# Designing a minibinder against an MmcQ-like protein

The target is an MmcQ-like protein from Rhodanobacteraceae.

Target sequence: MTSKQAHGLTAIQLDALCGKWPGVTRDIKWGADLVFSVGGKMFAVTPSDGSEGGRLSCKVADERFLELTDQPGVIPAPYMARAHWISITEPRRFSTAELEMFILDAYILVRAKLTKKLQAQLGELPTWKAKK

Starting binder: SLVEKRIYLLFHSLSDTVEESAKENPKIAKKSLKILAEIKVLSEKYKAEGGTDRKILREILSKFEQVVKYYPEYREDLENIIRAAQ

The two are predicted to dock like this:
């Protein structure tokens, strides 16, 4: 018997990962979703209570969108597909490290679209570090 | 609410598309961004009033209609929101 659906990132894990990154804010929107933003623009969304198997929606690189959405457990994000957001409906198909890299990449992509003034104010980009 | 979530997602996605279109269609993009700014103000008011004021909601949807006429690829998404708001 495989492990339970505990392999998605919890709200606590997401906050520990990205809550301290420059310019990141978090908010619970619509009474249901935890939304992480940089410079007022969202980059990742997940149910605040971990429902839907820990479903994670985030911005991806334009050139990766089709390859990612061809995979099981990954769909174009509803209402956001044209902005090249994906929704990871089965996060257990990815390691914790892979999910964390999706979040870091999303932050970098959205931050890169902010004004040059705001980007300069945020300083250095965070780096992902593997943990055992 | 689900309607608030869908409005926010549509706003974000449509705004990105309008901004990207400015190189090719600067006049339409400028007009559309102005309307999107009005939608943002109305959406903040809608949230502040508890997300239940149907008059504010109708005004938001009407302004989305004005933008979607120029960006018809978003028509189906807007129609889905309108149905959900009934």
């Amino acid at each position: 018997m495989t492990s339970k659906q505990a392999h998605g990132l919890t709200a606590i894990q997401l906050d520990a990962l990205c809550g301290k990154w420059p310019g990141v804010t978090r908010d619970i929107k619509w009474g249901a979703d935890l939304v992480f933003s940089v410079g007022g623009k969202m980059f990742a969304v997940t149910p605040s209570d971990g429902s839907e198997g820990g479903r994670l929606s985030c911005k991806v690189a334009d050139e990766r969108f089709l390859e990612l959405t061809d995979q099981p457990g990954v769909i174009p994000a509803p209402y956001m597909a044209r902005a090249h957001w994906i929704s990871i409906t089965e996060p257990r198909r990815f390691s914790t490290a892979e999910l964390e890299m999706f979040i870091l990449d999303a932050y970098i992509l959205v931050r890169a679209k902010l004004t040059k003034k705001l980007q300069a104010q945020l300083g250095e980009l965070p780096t992902w570090k593997a943990k055992k | 609410s689900l309607v608030e979530k869908r409005i926010y997602l549509l706003f974000h996605s449509l705004s990105d598309t309008v901004e990207e279109s400015a190189k090719e269609n600067p006049k339409i993009a400028k007009k559309s961004l102005k309307i999107l700014a009005e939608i943002k103000v109305l959406s903040e008011k809608y949230k502040a009033e508890g997300g239940t004021d149907r008059k504010i909601l109708r005004e938001i949807l009407s302004k989305f209609e004005q933008v979607v006429k120029y960006y018809p690829e978003y028509r189906e998404d807007l129609e889905n929101i309108i149905r959900a708001a009934q």

All structures and binding outcomes here are computed predictions, with no experiment behind them.

## 1. K5R+E19L

K5R+E19L, in binder helix 1, is predicted to bind worse than the starting design, which remains the baseline. Binder K5 lies against target W30 and forms a salt bridge with target D33, while E19 grazes target K41. The mutant cannot be placed reliably, so its contacts cannot show whether the bulkier arginine or the lost acid matters.

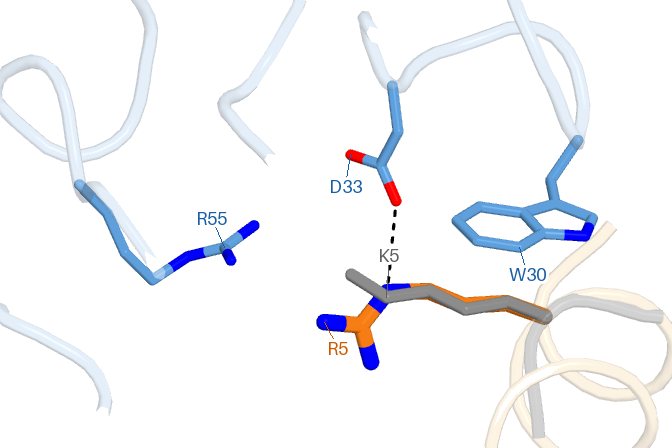
K5R near target W30, D33 and R55, with the old side chain gray, the new one orange and target residues blue. Here and below, any dashes link polar atoms that lie close in one sampled model; the description keeps to bonds found in a majority of the models.

## 2. Y74W

Y74W, in helix 4, is predicted to be damaging and is dropped. The tyrosine rests against target R82. A larger indole may not fit there, although the mutant's pose is too uncertain to tell.

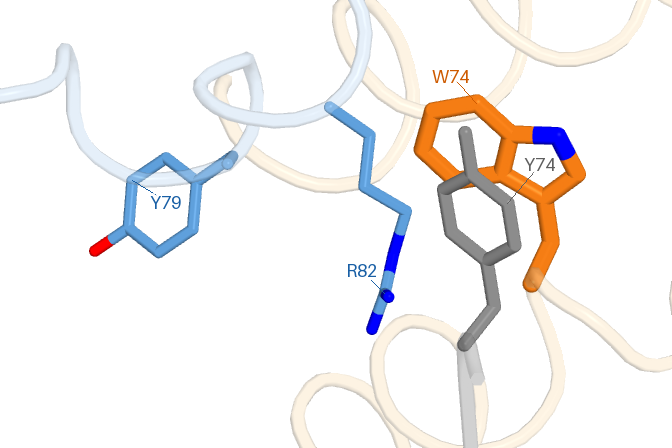
Y74W beside target Y79 and R82.

## 3. D16E+D77E

D16E+D77E is predicted to be tolerated, with no clear gain, so the baseline stays. In helix 1, D16 only skims target K41 and A83, whereas the longer E16 packs against A83 and forms salt bridges with target K59 and K113. In helix 4, either acid at 77 contacts target Y79. Extra salt bridges need not help, perhaps because desolvating and ordering flexible charges offsets their attraction.

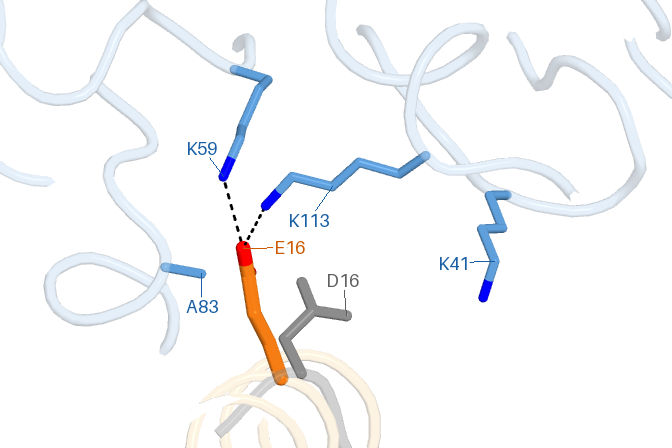
D16E among target K41, K59, A83 and K113.

## 4. E19F+D77V

E19F+D77V is predicted to bind far more weakly and is discarded. Hydrophobic groups replace two binder acids, one near target K41 and one against target Y79. Losing negative charge may be costly on this lysine-rich surface, but no dependable pose emerges to explain the result.

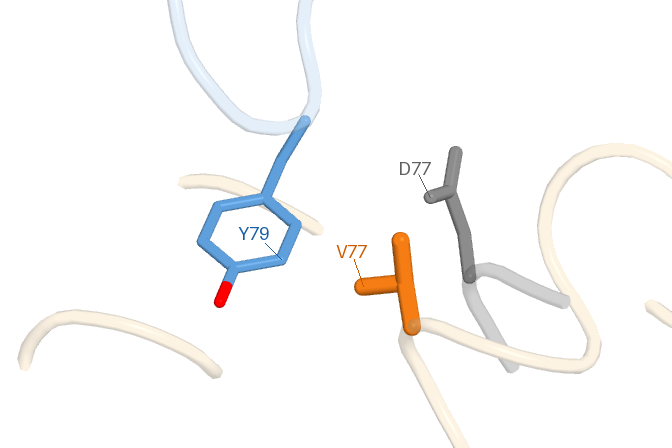
D77V next to target Y79.

## 5. R6V+L10K

R6V+L10K, in helix 1, is predicted to leave binding about unchanged and is not kept. Valine preserves arginine's packing against target Y79. Where L10 hardly reaches that tyrosine, K10 packs against it and hydrogen-bonds to its backbone.

Elsewhere, binder L2 meets Y79 and binder D77 pairs with target R82. However, binder S13 loses its hydrogen bond to the Y79 backbone and its contact with target M80, and binder E73 leaves R82. The gains and losses plausibly cancel.

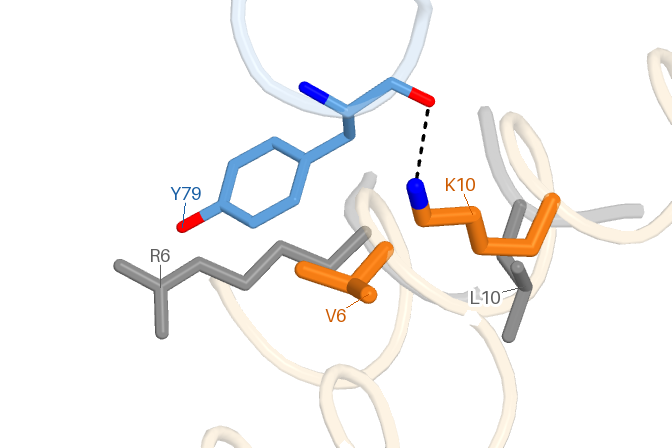
R6V+L10K around target Y79.

## 6. R6P

R6P is predicted to bind better and becomes the baseline. Both residues pack against target Y79, so the contacts do not explain the gain. Proline often disrupts helices, but near the start of helix 1 its ring may offer a rigid surface for the tyrosine. Removing a positive charge could also help; V6 does that too, but its mutant adds a charge back with K10.

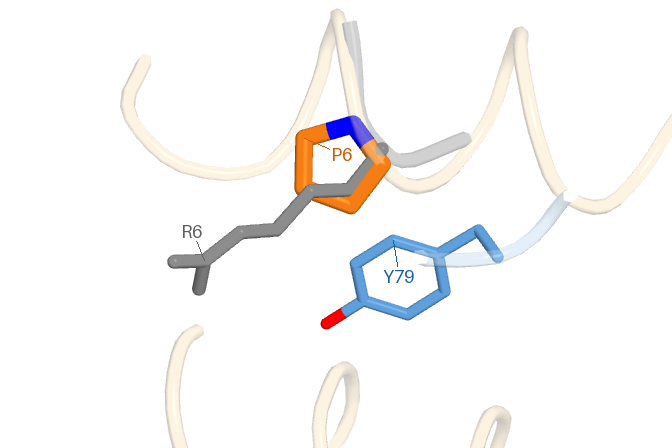
R6P beside target Y79.

## 7. Y8G+E20D

Y8G+E20D, in helix 1, is predicted to be advantageous, and both mutations carry forward. Y8 lies against target K29, W30 and M42, whereas glycine just brushes W30. Binder L9 now packs against W30, and the shorter acid at 20 retains the salt bridge to target K113. Removing the ring may let the helix settle more favorably, though neither mutation is tested alone.

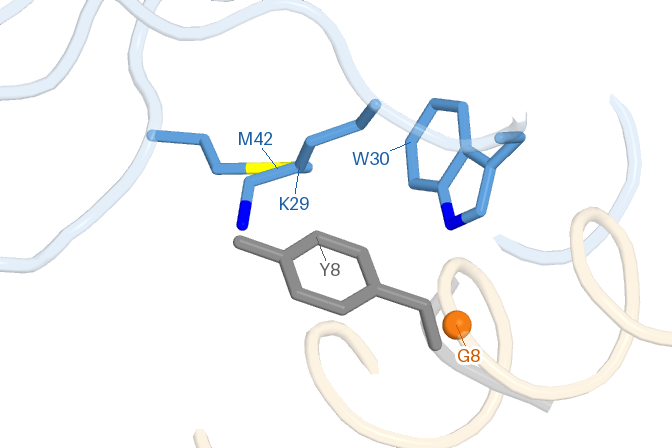
Y8G facing target K29, W30 and M42.

## 8. H12E+Y74F

H12E+Y74F is predicted to bind more tightly, giving a new baseline. In helix 1, H12 contacts target M42; glutamate keeps that contact, reaches target M80 and forms a salt bridge with target K29. Its methylene groups suit the methionines, and its charged tip suits the lysine. F74 still rests against target R82, suggesting that the hydroxyl is dispensable. The gain belongs to the pair.

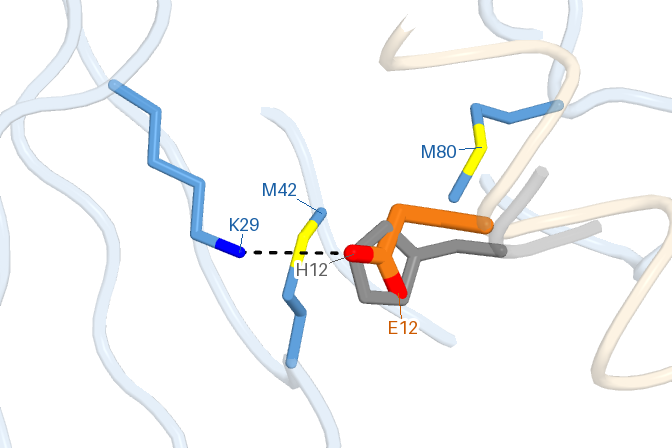
H12E with target K29, M42 and M80.

## 9. K5W+L10Q

K5W+L10Q is predicted to be severely damaging, and the baseline stands. W5 keeps contact with target W30 and adds target P78 and Y79, but the salt bridge to target D33 becomes a hydrogen bond. Q10, like leucine, scarcely meets Y79. The lost charge pair or the indole's bulk may outweigh the added packing, although Q10 could contribute.

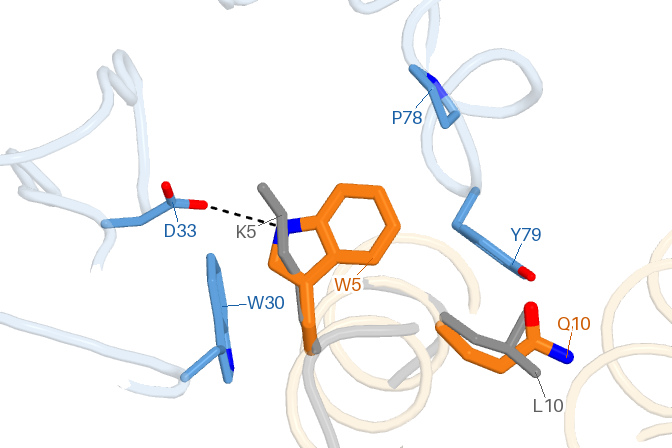
K5W+L10Q near target W30, D33, P78 and Y79.

## 10. T17V

T17V, in helix 1, is predicted to bind better and joins the baseline. Threonine makes only glancing contact with target R82, while valine packs against target A83. The two side chains have similar shapes, so exchanging a hydroxyl for a methyl probably gives alanine a better nonpolar partner.

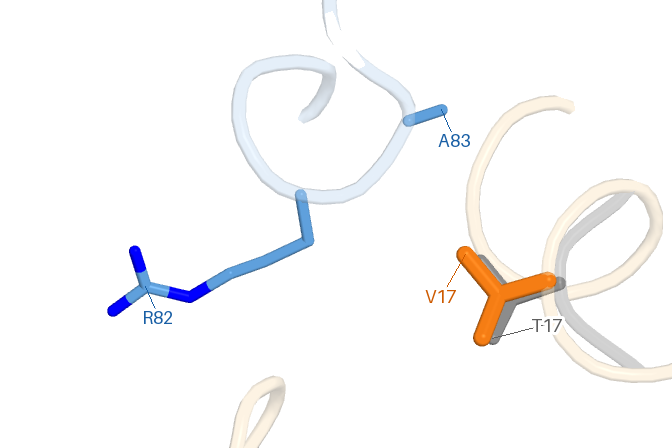
T17V beside target R82 and A83.

## 11. E4L+D77P

E4L+D77P is predicted to bind more weakly and is set aside. Position 4, early in helix 1, stays at the fringe of target W30, and position 77 still packs against target Y79. These contacts offer no explanation. Proline may strain helix 4, or losing two acids may reduce attraction to the target.

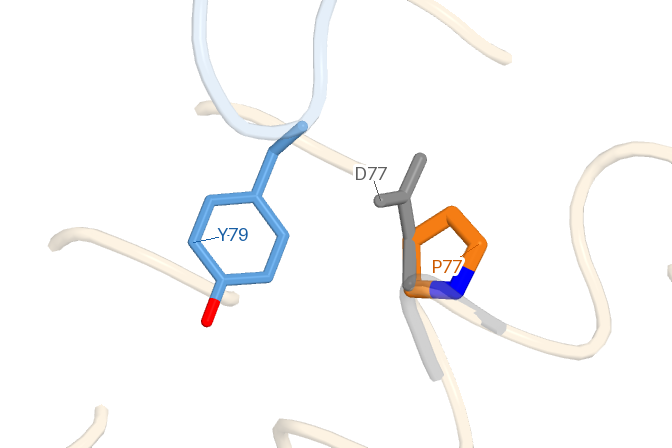
D77P next to target Y79.

## 12. G8Y+S13D

G8Y+S13D, in helix 1, is predicted to bind far worse and is not adopted. Y8 regains target K29, W30 and M42, while binder L9 loses W30 and binder E12 loses target M42 and M80. D13 forms a salt bridge with target R82 in place of serine's contact with M80 and hydrogen bond to the target Y79 backbone.

Binder D16 and D77 also gain salt bridges, to target K41 and R82 respectively. These apparently cannot make up for the disturbed fit.

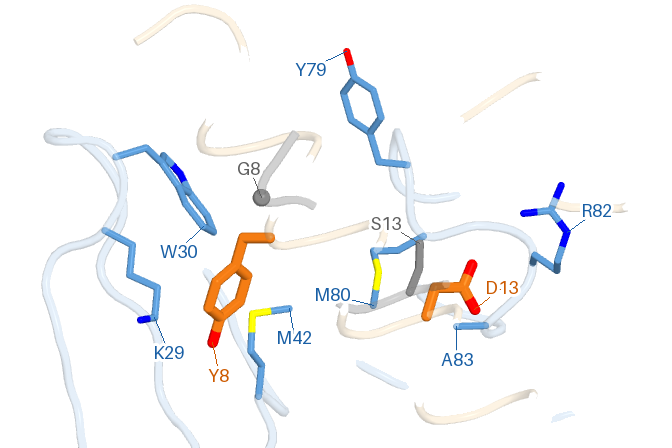
G8Y+S13D with target K29, W30, M42, Y79, M80 and R82.

## 13. E12F+D77V

For E12F+D77V, the prediction is much weaker binding, so the baseline holds. E12 contacts target M42 and M80, but phenylalanine keeps only M42. V77 still meets target Y79. Lost packing and lost negative charge are both plausible causes. Both mutants containing D77V fare very poorly, though neither isolates it.

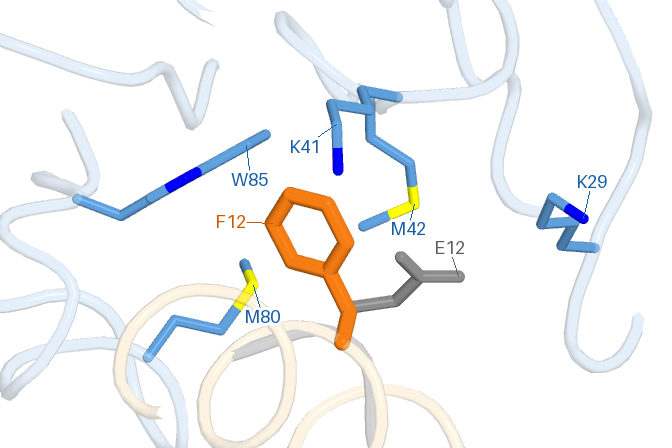
E12F among target K29, K41, M42, M80 and W85.

## 14. L9I+E73D

L9I+E73D is predicted to be strongly damaging and is dropped. In helix 1, I9 retains leucine's partners, target W30, Y79 and M80, but binder E12 loses M80. In helix 4, D73 still touches target R82 but lacks the backbone hydrogen bond that E73 makes to it. Branching closer to the backbone at 9, or shorter reach at 73, may shift the fit despite the similar chemistry.

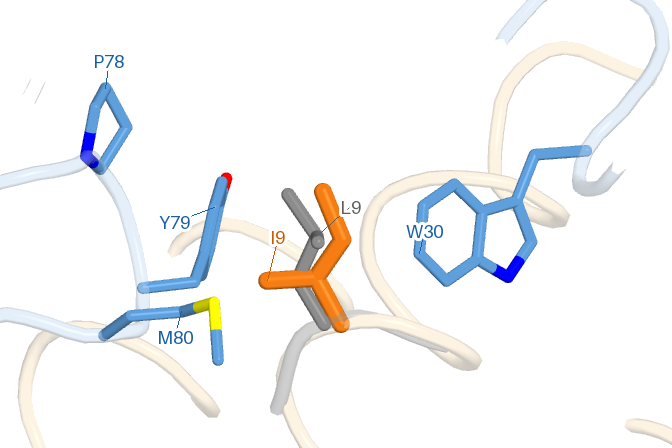
L9I with target W30, P78, Y79 and M80.

## 15. I81K

I81K, in helix 4, is predicted to bind far more weakly, so isoleucine stays. Lysine still contacts target Y79, but binder D77 leaves that ring for a salt bridge with target R82. Binder V17 loses target A83, while binder E4 gains target W30. A flexible, charged side chain probably supports the tyrosine less well than a compact hydrophobic one, with effects across both helices.

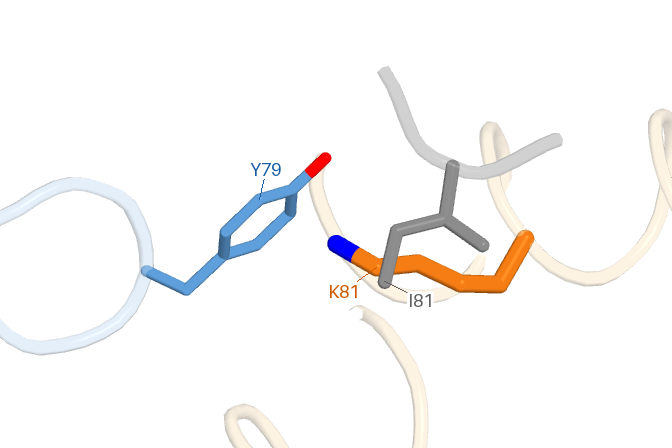
I81K beside target Y79.

## 16. L9F+S13D

L9F+S13D is predicted to bind much worse, leaving the baseline in place. F9 keeps target Y79 and M80 but exchanges target W30 for M42. D13 again pairs with target R82, giving up serine's hydrogen bond to the Y79 backbone and its M80 contact.

Binder D16, which in this baseline engages target K59, A83 and K113, switches to target K41. New contacts from binder E4 to W30 and binder D77 to R82 apparently do not compensate. S13D is a recurring suspect, but the larger ring at 9 may also displace the helix.

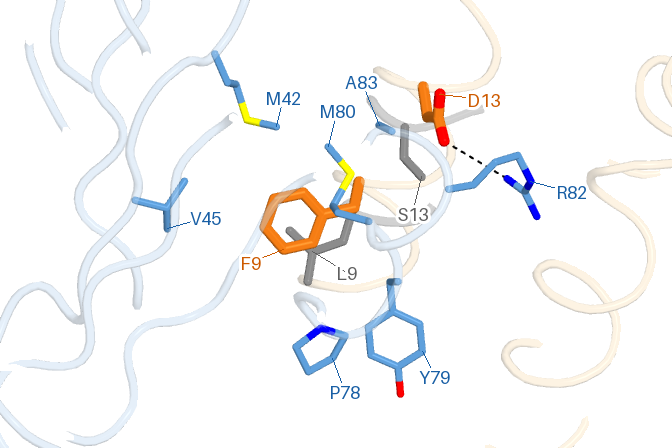
L9F+S13D near target M42, Y79, M80, R82 and A83.

## The resulting design

The best design carries R6P+Y8G+H12E+T17V+E20D+Y74F and is predicted to bind far better than the start, with a confidently modelled interface.

Final binder: SLVEKPIGLLFESLSDVVEDSAKENPKIAKKSLKILAEIKVLSEKYKAEGGTDRKILREILSKFEQVVKYYPEFREDLENIIRAAQ

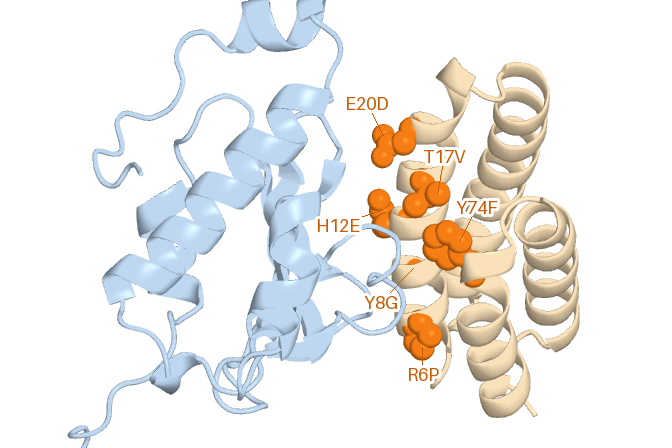
The final complex, with the target pale blue, the binder pale orange and side chains that differ from the start as orange spheres.

## What this target wants

The predictions favor compact, nonpolar side chains on the target's aromatic and methionine surface. Binder L9 spans target W30, Y79 and M80, while P6 and I81 meet Y79 alongside the polar D77 and N80. Binder V17 covers target A83, and a tiny residue at 8 may leave room for this packing.

They also favor well-placed polar groups. Binder K5 pairs with target D33, S13 hydrogen-bonds to the target Y79 backbone, and E73 joins the aromatic F74 against target R82. Binder acids D16, E19 and D20 engage the target lysines K41, K59 and K113. Binder E12 lies against target M42 and M80, although its salt bridge to target K29 does not persist.

The models argue against tryptophan at binder position 74 and lysine at 81. Less certainly, because these mutations come in pairs, they disfavor replacing K5, L9 or S13, shortening E73, and exchanging the acids at 12, 19 or 77 for nonpolar residues. Above all, they favor preserving the central packing over adding salt bridges at its expense.